Interviewer: The target is an HTH crp-type domain-containing protein.

Target sequence: MLDALSFKIHWFSLLLQVMGTQSVEGRLGILLLGLGTAYGAETEDGLLIRYTFTQSDLAKMIGVSRQWVNNALGQFQKKGALSIVKGRFLIRNKKILKESLGPVD

Starting minibinder: MDEAWAELYEGLSPEEAAEMRRRQARFLEDGRDMTAEMREKSREYYLRKARRAGLPIDEEVRALAERLAKEAAERFASQYQQLVIDPLRPQ

Co-folded model of the target and the binder:
């Protein structure tokens, strides 16, 4: 019924439309929220993204190097927005991800 | 929006429909929150640019900053809403 791959492909298209004014952190925040919507399962610890996405996968999705994704993920983990549990992303605080957005100019 | 979501509910089991409602609620809440954040940060951004340009921050400058911020937020909200509608439509 819902095709996870279809959602993922269209997510890429729309993300490209907004990426011109967003930092890597902002683009990654939007991406993680979208993945949480499509693949997330509510848990007592937060919203667990049920599929494994590598840093290389994320980098391709937002159009940056893996190093930039690694740094942005590190910042989100430091802020408490995100944890990695058995290779899957656990969104602990959506507000921090939402606050990563910058102005659109 | 409601019409696009209605197409997705067609033929779903009660459990699948409940999951779609949860996804829709998450999508709408996140969109509202991100739109508000975008507006606030854009307004602050335009006010900072005005200050750097030496403009006094009077009613006219504040109104312009708010108008530009509202436009930026509306553009984001429109693009964000396409994320779920477009991937879920049959091609």
């Amino acid at each position: 019924m819902l095709d996870a791959l279809s959602f993922k492909i269209h997510w890429f298209s729309l993300l490209l439309q907004v990426m011109g004014t967003q930092s890597v952190e902002g683009r990654l925040g939007i991406l993680l929220l979208g993945l949480g919507t499509a693949y997330g399962a509510e848990t007592e610890d937060g919203l667990l993204i049920r599929y494994t996405f590598t840093q290389s996968d994320l980098a391709k999705m937002i159009g940056v190097s893996r190093q930039w994704v690694n740094n942005a993920l590190g910042q989100f983990q430091k802020k408490g927005a995100l944890s990695i549990v058995k290779g899957r992303f656990l969104i602990r605080n959506k507000k921090i991800l939402k606050e990563s957005l910058g102005p659109v100019d | 929006m409601d019409e696009a979501w209605a197409e997705l509910y067609e033929g779903l089991s009660p459990e699948e429909a409940a999951e779609m409602r949860r996804r829709q609620a998450r999508f709408l809440e996140d969109g509202r929150d991100m739109t508000a954040e975008m507006r606030e940060k854009s307004r602050e951004y335009y006010l900072r640019k005005a200050r750097r340009a030496g403009l006094p921050i009077d009613e006219e400058v504040r109104a312009l900053a708010e108008r530009l911020a509202k436009e930026a937020a509306e553009r984001f909200a429109s693009q964000y809403q396409q994320l779920v509608i477009d991937p879920l439509r049959p091609q």

Every structure and change in binding here is a computer prediction rather than an observation. How does the mutant R26Y+E37P+R75Q+Q79N fare?

Designer: It is inferior by the score, with no reliable pose, so the start remains the baseline. The binder's Arg26, in helix 2, had hydrogen-bonded to the backbone of target Thr37 and formed a salt bridge with Glu42. Tyrosine lacks that charge, and proline at 37 may bend the helix. Neither can be singled out among these swaps.

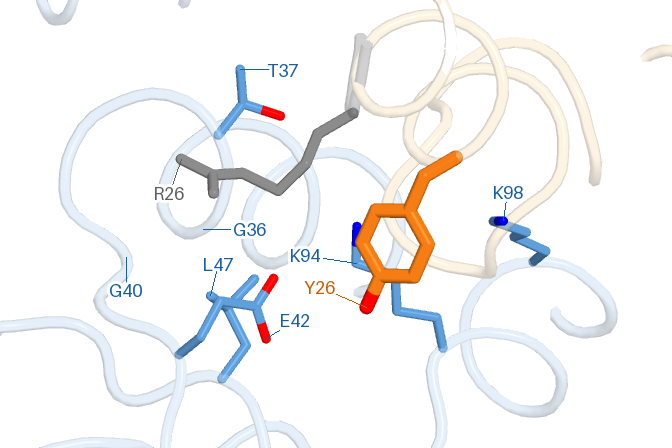
R26Y overlaid on the earlier pose near target Thr37 and Glu42, with the old side chain gray, the new one orange and target residues blue. Dashes in these pictures mark polar contacts in a single prediction; a bond that most other predictions lack is treated as absent in the text.

Interviewer: What about E37D+M38P+D86E+P87K?

Designer: By the score it is inferior, and its placement is uncertain. The binder's Met38 had rested on target Leu101, Pro103 and Val104, and its Pro87 on Phe7 and His10. A proline within helix 2 and a charge beside those rings are both plausible causes.

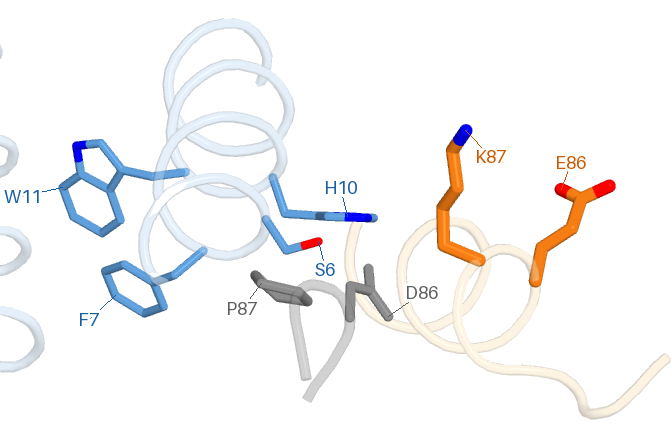
P87K and D86E overlaid on the earlier pose near target Phe7 and His10.

Interviewer: And R23K+E37Y+M38L+S42N, all in helix 2?

Designer: This mutant is superior by the score and becomes the baseline. Tyr37 replaces an acid that sat against the target's acidic Glu99, and adds a hydrogen bond to that residue's backbone. Lys23 and Asn42 preserve backbone bonds to target Ala38 and Val104, while Leu38 makes lighter contact than methionine did. Relieving repulsion may help, but the credit is shared, and the pose shifts, costing the binder's Lys41 its hydrogen bonds.

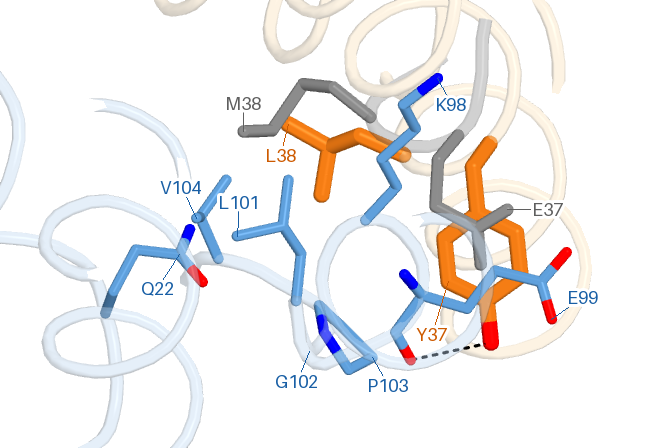
M38L and E37Y beside target Glu99, Leu101 and Pro103.

Interviewer: What does P87L do on that baseline?

Designer: The score rates it far superior, so it is carried forward. Pro87, in helix 3, had no consistent contact in the baseline pose. Leucine settles against target Trp11, Gly34 and Ala38, probably burying nonpolar surface that proline left open. The binder shifts again, its Arg26 engaging target Thr37 and its Glu19 pairing with Arg50.

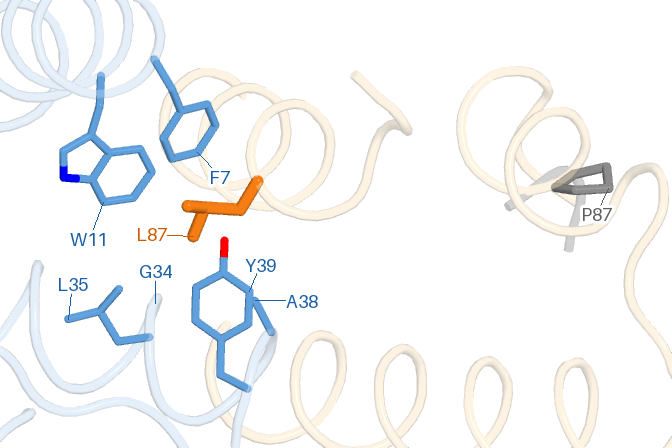
P87L near target Trp11, Gly34 and Ala38, with the old binder overlaid on the new pose.

Interviewer: How about E29V+F76L+Q79I+V84R?

Designer: Far inferior by the score, with no dependable binding arrangement. The binder's Phe76 had lain against target Val18, Ile30, Leu101 and Val104, while the other swapped residues only grazed the target. Shrinking that ring or putting a charge at 84 could contribute, but neither is isolated.

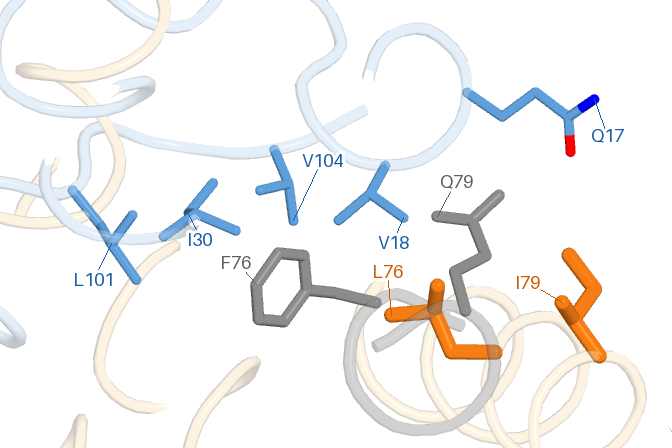
F76L and Q79I overlaid on the earlier pose near target Val18, Ile30 and Leu101.

Interviewer: Does Y45F change anything?

Designer: It is level by the score, so Tyr45 stays. Either ring lies on target Pro103, and phenylalanine also meets Asp105. Gains and losses elsewhere apparently balance, and the hydroxyl seems dispensable.

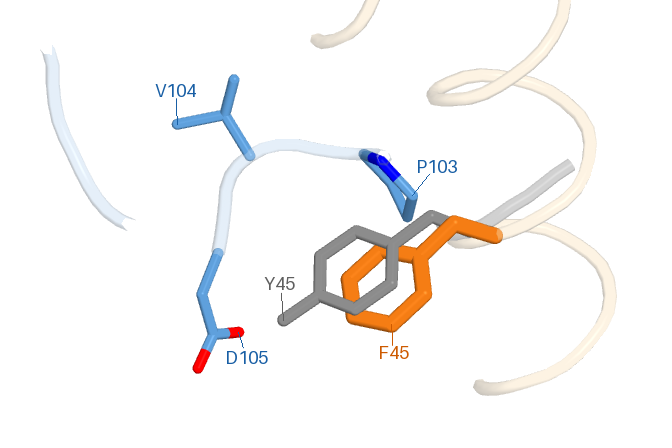
Y45F beside target Pro103 and Asp105.

Interviewer: What happens with K23L?

Designer: That swap is far inferior by the score. Lys23 had lain against target Ala38 and hydrogen-bonded to its backbone. Leucine cannot donate that bond and merely brushes Thr37. The binder also loses Glu19's salt bridge to target Arg50 and Asn42's bond to Val104. A long donor seems valuable here, even with the positive Arg50 nearby.

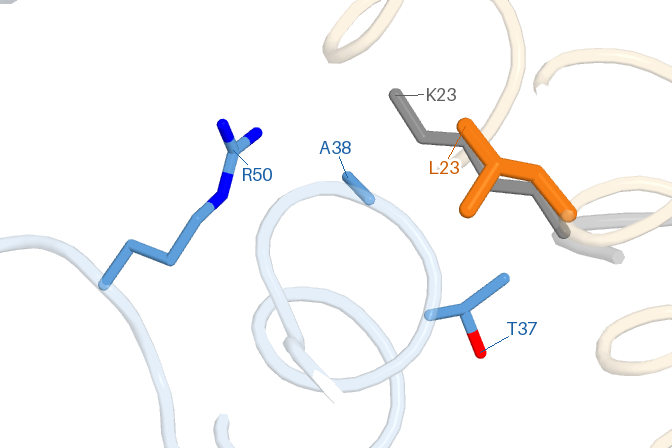
K23L near target Thr37, Ala38 and Arg50.

Interviewer: And Q91N, at the binder's tail?

Designer: The score is essentially unchanged, and the baseline stands. Glutamine had no lasting contact and asparagine only skims target Met1, so little seems to be at stake.

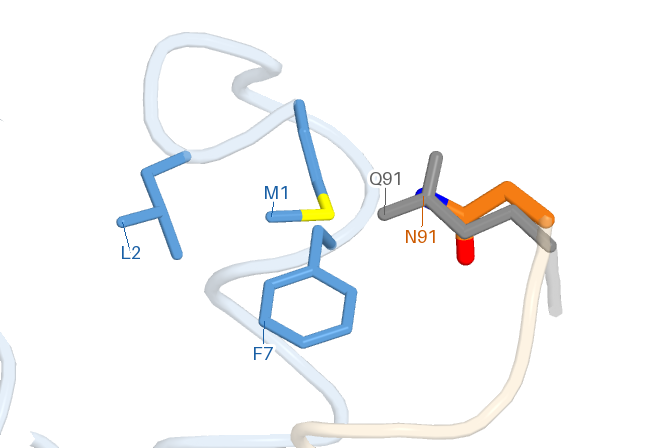
Q91N near target Met1, Leu2 and Phe7.

Interviewer: Where does L38E+A72M+R75K+L87N land?

Designer: It comes out far inferior by the score, without a trustworthy pose. The binder's Leu38 had covered target Leu101 and Val104, and its Leu87 had covered Trp11, Gly34 and Ala38. Polar replacements would be costly to bury on either patch, a likely explanation, though the swaps are not separated.

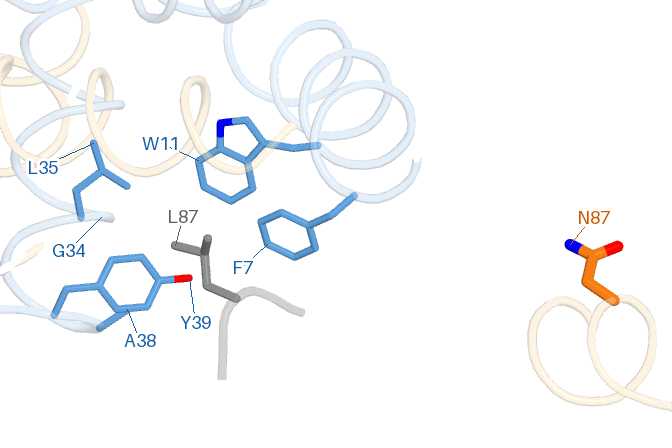
L87N overlaid on the earlier pose near target Trp11, Gly34 and Ala38.

Interviewer: What about going back with K23R?

Designer: The two are comparable by the score, and lysine stays. Arginine makes the same hydrogen bond to the backbone of target Ala38. Together with the leucine result, that suggests the bond matters more than which basic residue supplies it. It also suggests R23K contributed little to the earlier gain.

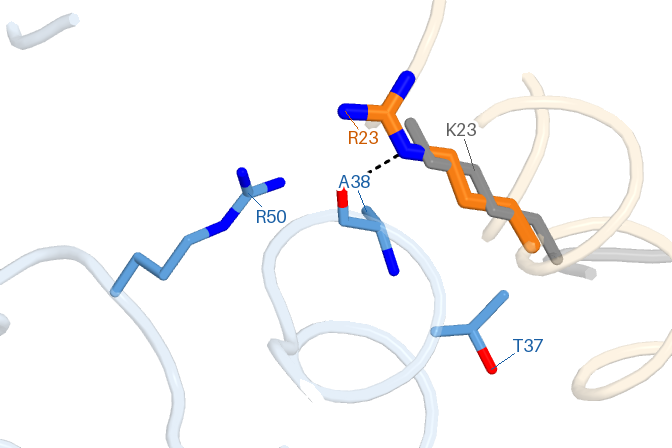
K23R beside target Ala38 and Arg50.

Interviewer: How does D30E+K41L+R75Q+Q79E compare?

Designer: By the score, it is far inferior, and no clear pose emerges. The binder's Asp30 had formed salt bridges with target Lys94 and Lys98, whereas the other positions made glancing contact. Glutamate keeps the charge but may reach too far. The mutant is also more negative overall, so the cause is unresolved.

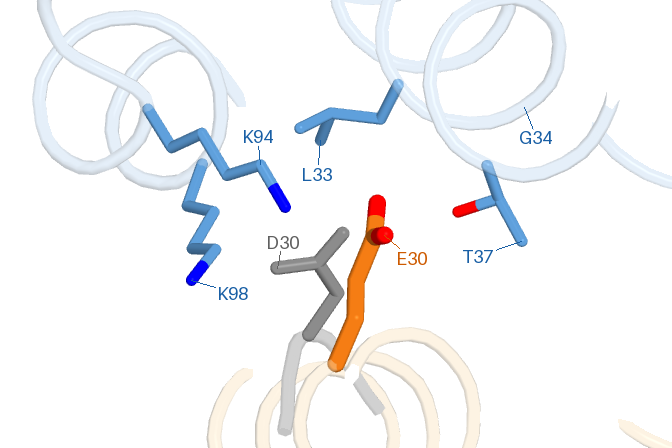
D30E overlaid on the earlier pose near target Lys94 and Lys98.

Interviewer: And Y37F+Q79G+L83F+L88F?

Designer: The score marks it as far inferior, with the binder's position in doubt. Phenylalanine at 37 lacks the hydroxyl available for bonding to the backbone of target Glu99. The binder's Leu83 had fitted against target Trp11 and Leu15, and its Leu88 against Ala38. Rings might crowd those spots, and glycine might loosen helix 3.

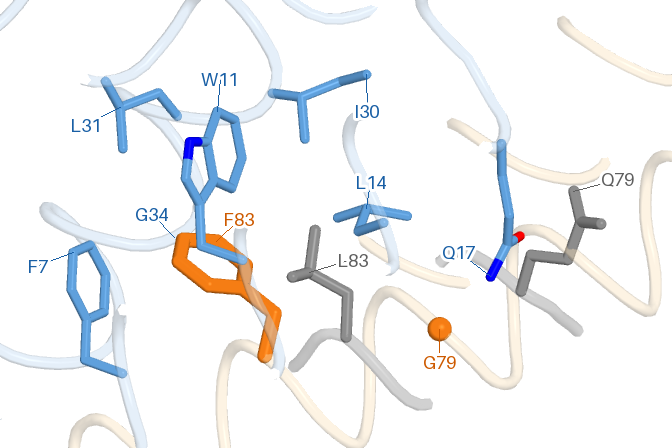
L83F and Q79G near target Trp11, Leu14 and Gln17.

Interviewer: What comes of K23W+F27H+L38R+Q79S?

Designer: A far inferior mutant by the score, which the model cannot place convincingly. Tryptophan replaces the flexible donor that reached target Ala38, and arginine brings a charge where Leu38 met target Leu101 and Val104. Either could hurt. Positions 27 and 79 had only slight contact.

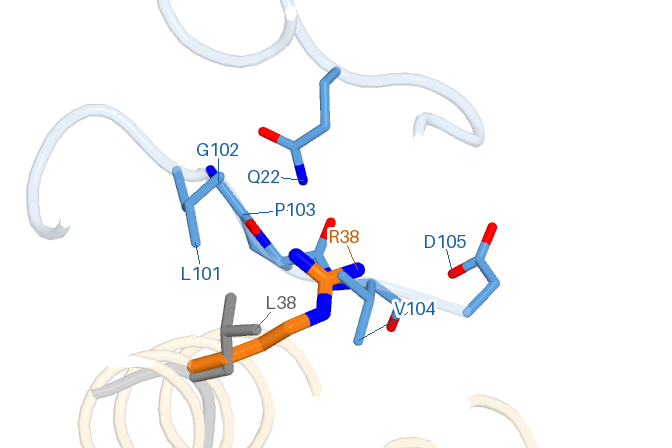
L38R overlaid on the earlier pose near target Leu101, Pro103 and Val104.

Interviewer: And N42Y alone?

Designer: That single swap is far inferior by the score and leaves no credible pose. Asn42 had nestled against target Pro103 and Val104, hydrogen-bonding to the latter's backbone, as the original serine did. Tyrosine is probably too large to make that bond from the same position.

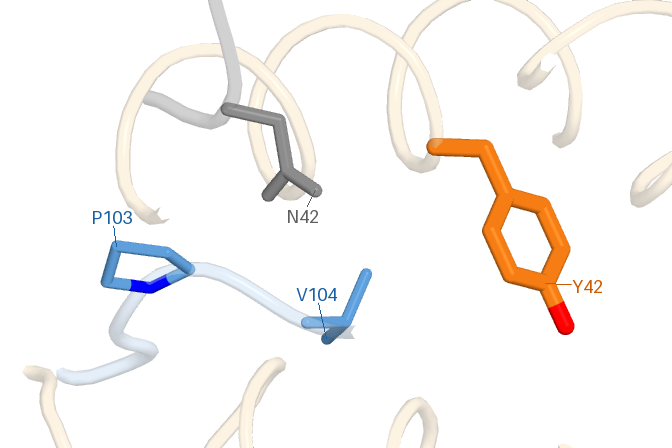
N42Y overlaid on the earlier pose beside target Pro103 and Val104.

Interviewer: What does F76V do?

Designer: It roughly ties by the score, so Phe76 stays. Valine gives up the ring's broad nonpolar contact and just grazes target Gln22 and Ile30. However, the binder's Tyr80 picks up target Leu33 and Thr37, and its Leu83 reaches Ile30, perhaps compensating. This weakens the idea that losing the ring explains the mutant containing F76L.

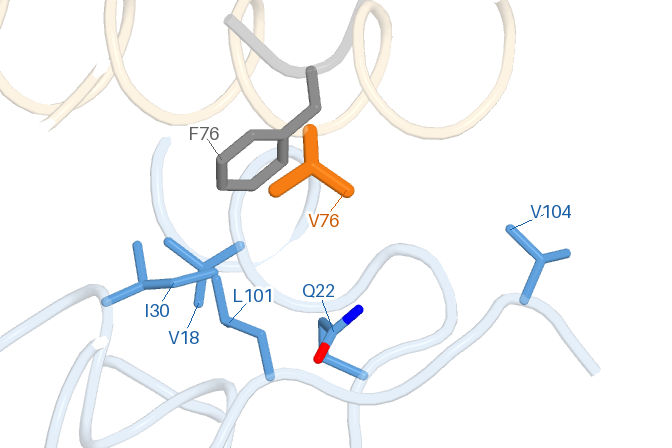
F76V near target Val18, Gln22 and Ile30.

Interviewer: How about M34L?

Designer: Leucine is superior by the score and joins the baseline. Methionine had touched target Lys98 and Leu101, and leucine keeps only Lys98, so the local contacts do not explain the gain. Elsewhere, the binder's Tyr37 adds a bond to the backbone of target Leu101 and its Leu83 meets Leu14, although Glu19 loses its salt bridge. Leucine may help its neighbors settle.

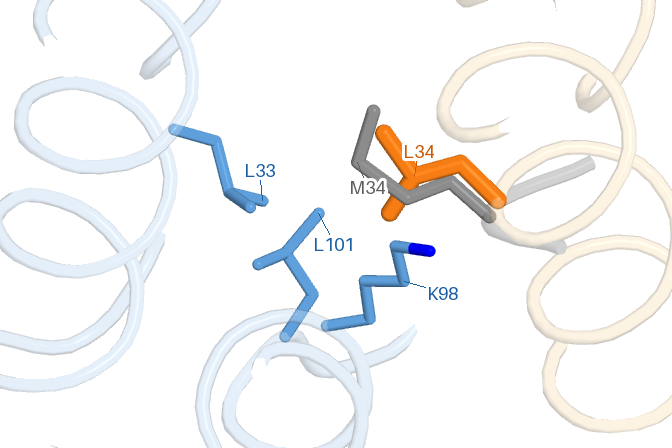
M34L near target Leu33, Lys98 and Leu101.

Interviewer: Which design is best overall?

Designer: The one carrying R23K+M34L+E37Y+M38L+S42N+P87L. It is far superior to the start by the score, and its interface is predicted with confidence.

Final sequence: MDEAWAELYEGLSPEEAAEMRRKQARFLEDGRDLTAYLREKNREYYLRKARRAGLPIDEEVRALAERLAKEAAERFASQYQQLVIDLLRPQ

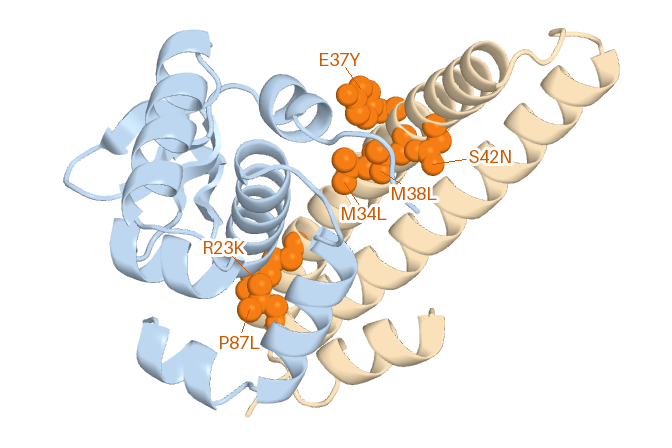
The whole final complex, with the target pale blue, the binder pale orange and side chains that differ from the start as orange spheres.

Interviewer: What does this target want from a binder?

Designer: The predictions favor nonpolar packing from helix 3 and well-placed polar contacts from helix 2. The clearest single gain is leucine at 87, which ends up against target Trp11, Leu35, Ala38 and Tyr39, with the binder's Leu83 and Leu88 packing nearby.

On helix 2, they favor lysine or arginine at 23 and a small polar residue at 42, both bonding to the target's backbone, plus leucine at 34. The best design also pairs Arg26 with target Glu42, and Asp30 and Asp33 with the target's Lys94 and Lys98 patch. Its Tyr37 and Leu38 engage the target's stretch from Glu99 to Val104. These positions were never tested singly, so their individual worth is less certain.

Positions 45, 76 and 91 each tolerate the single swap tried. The predictions argue against leucine at 23 and tyrosine at 42. More tentatively, because the swaps came in groups, they disfavor prolines within helix 2, charged or polar residues at 38 and 87, and larger rings at 83 and 88.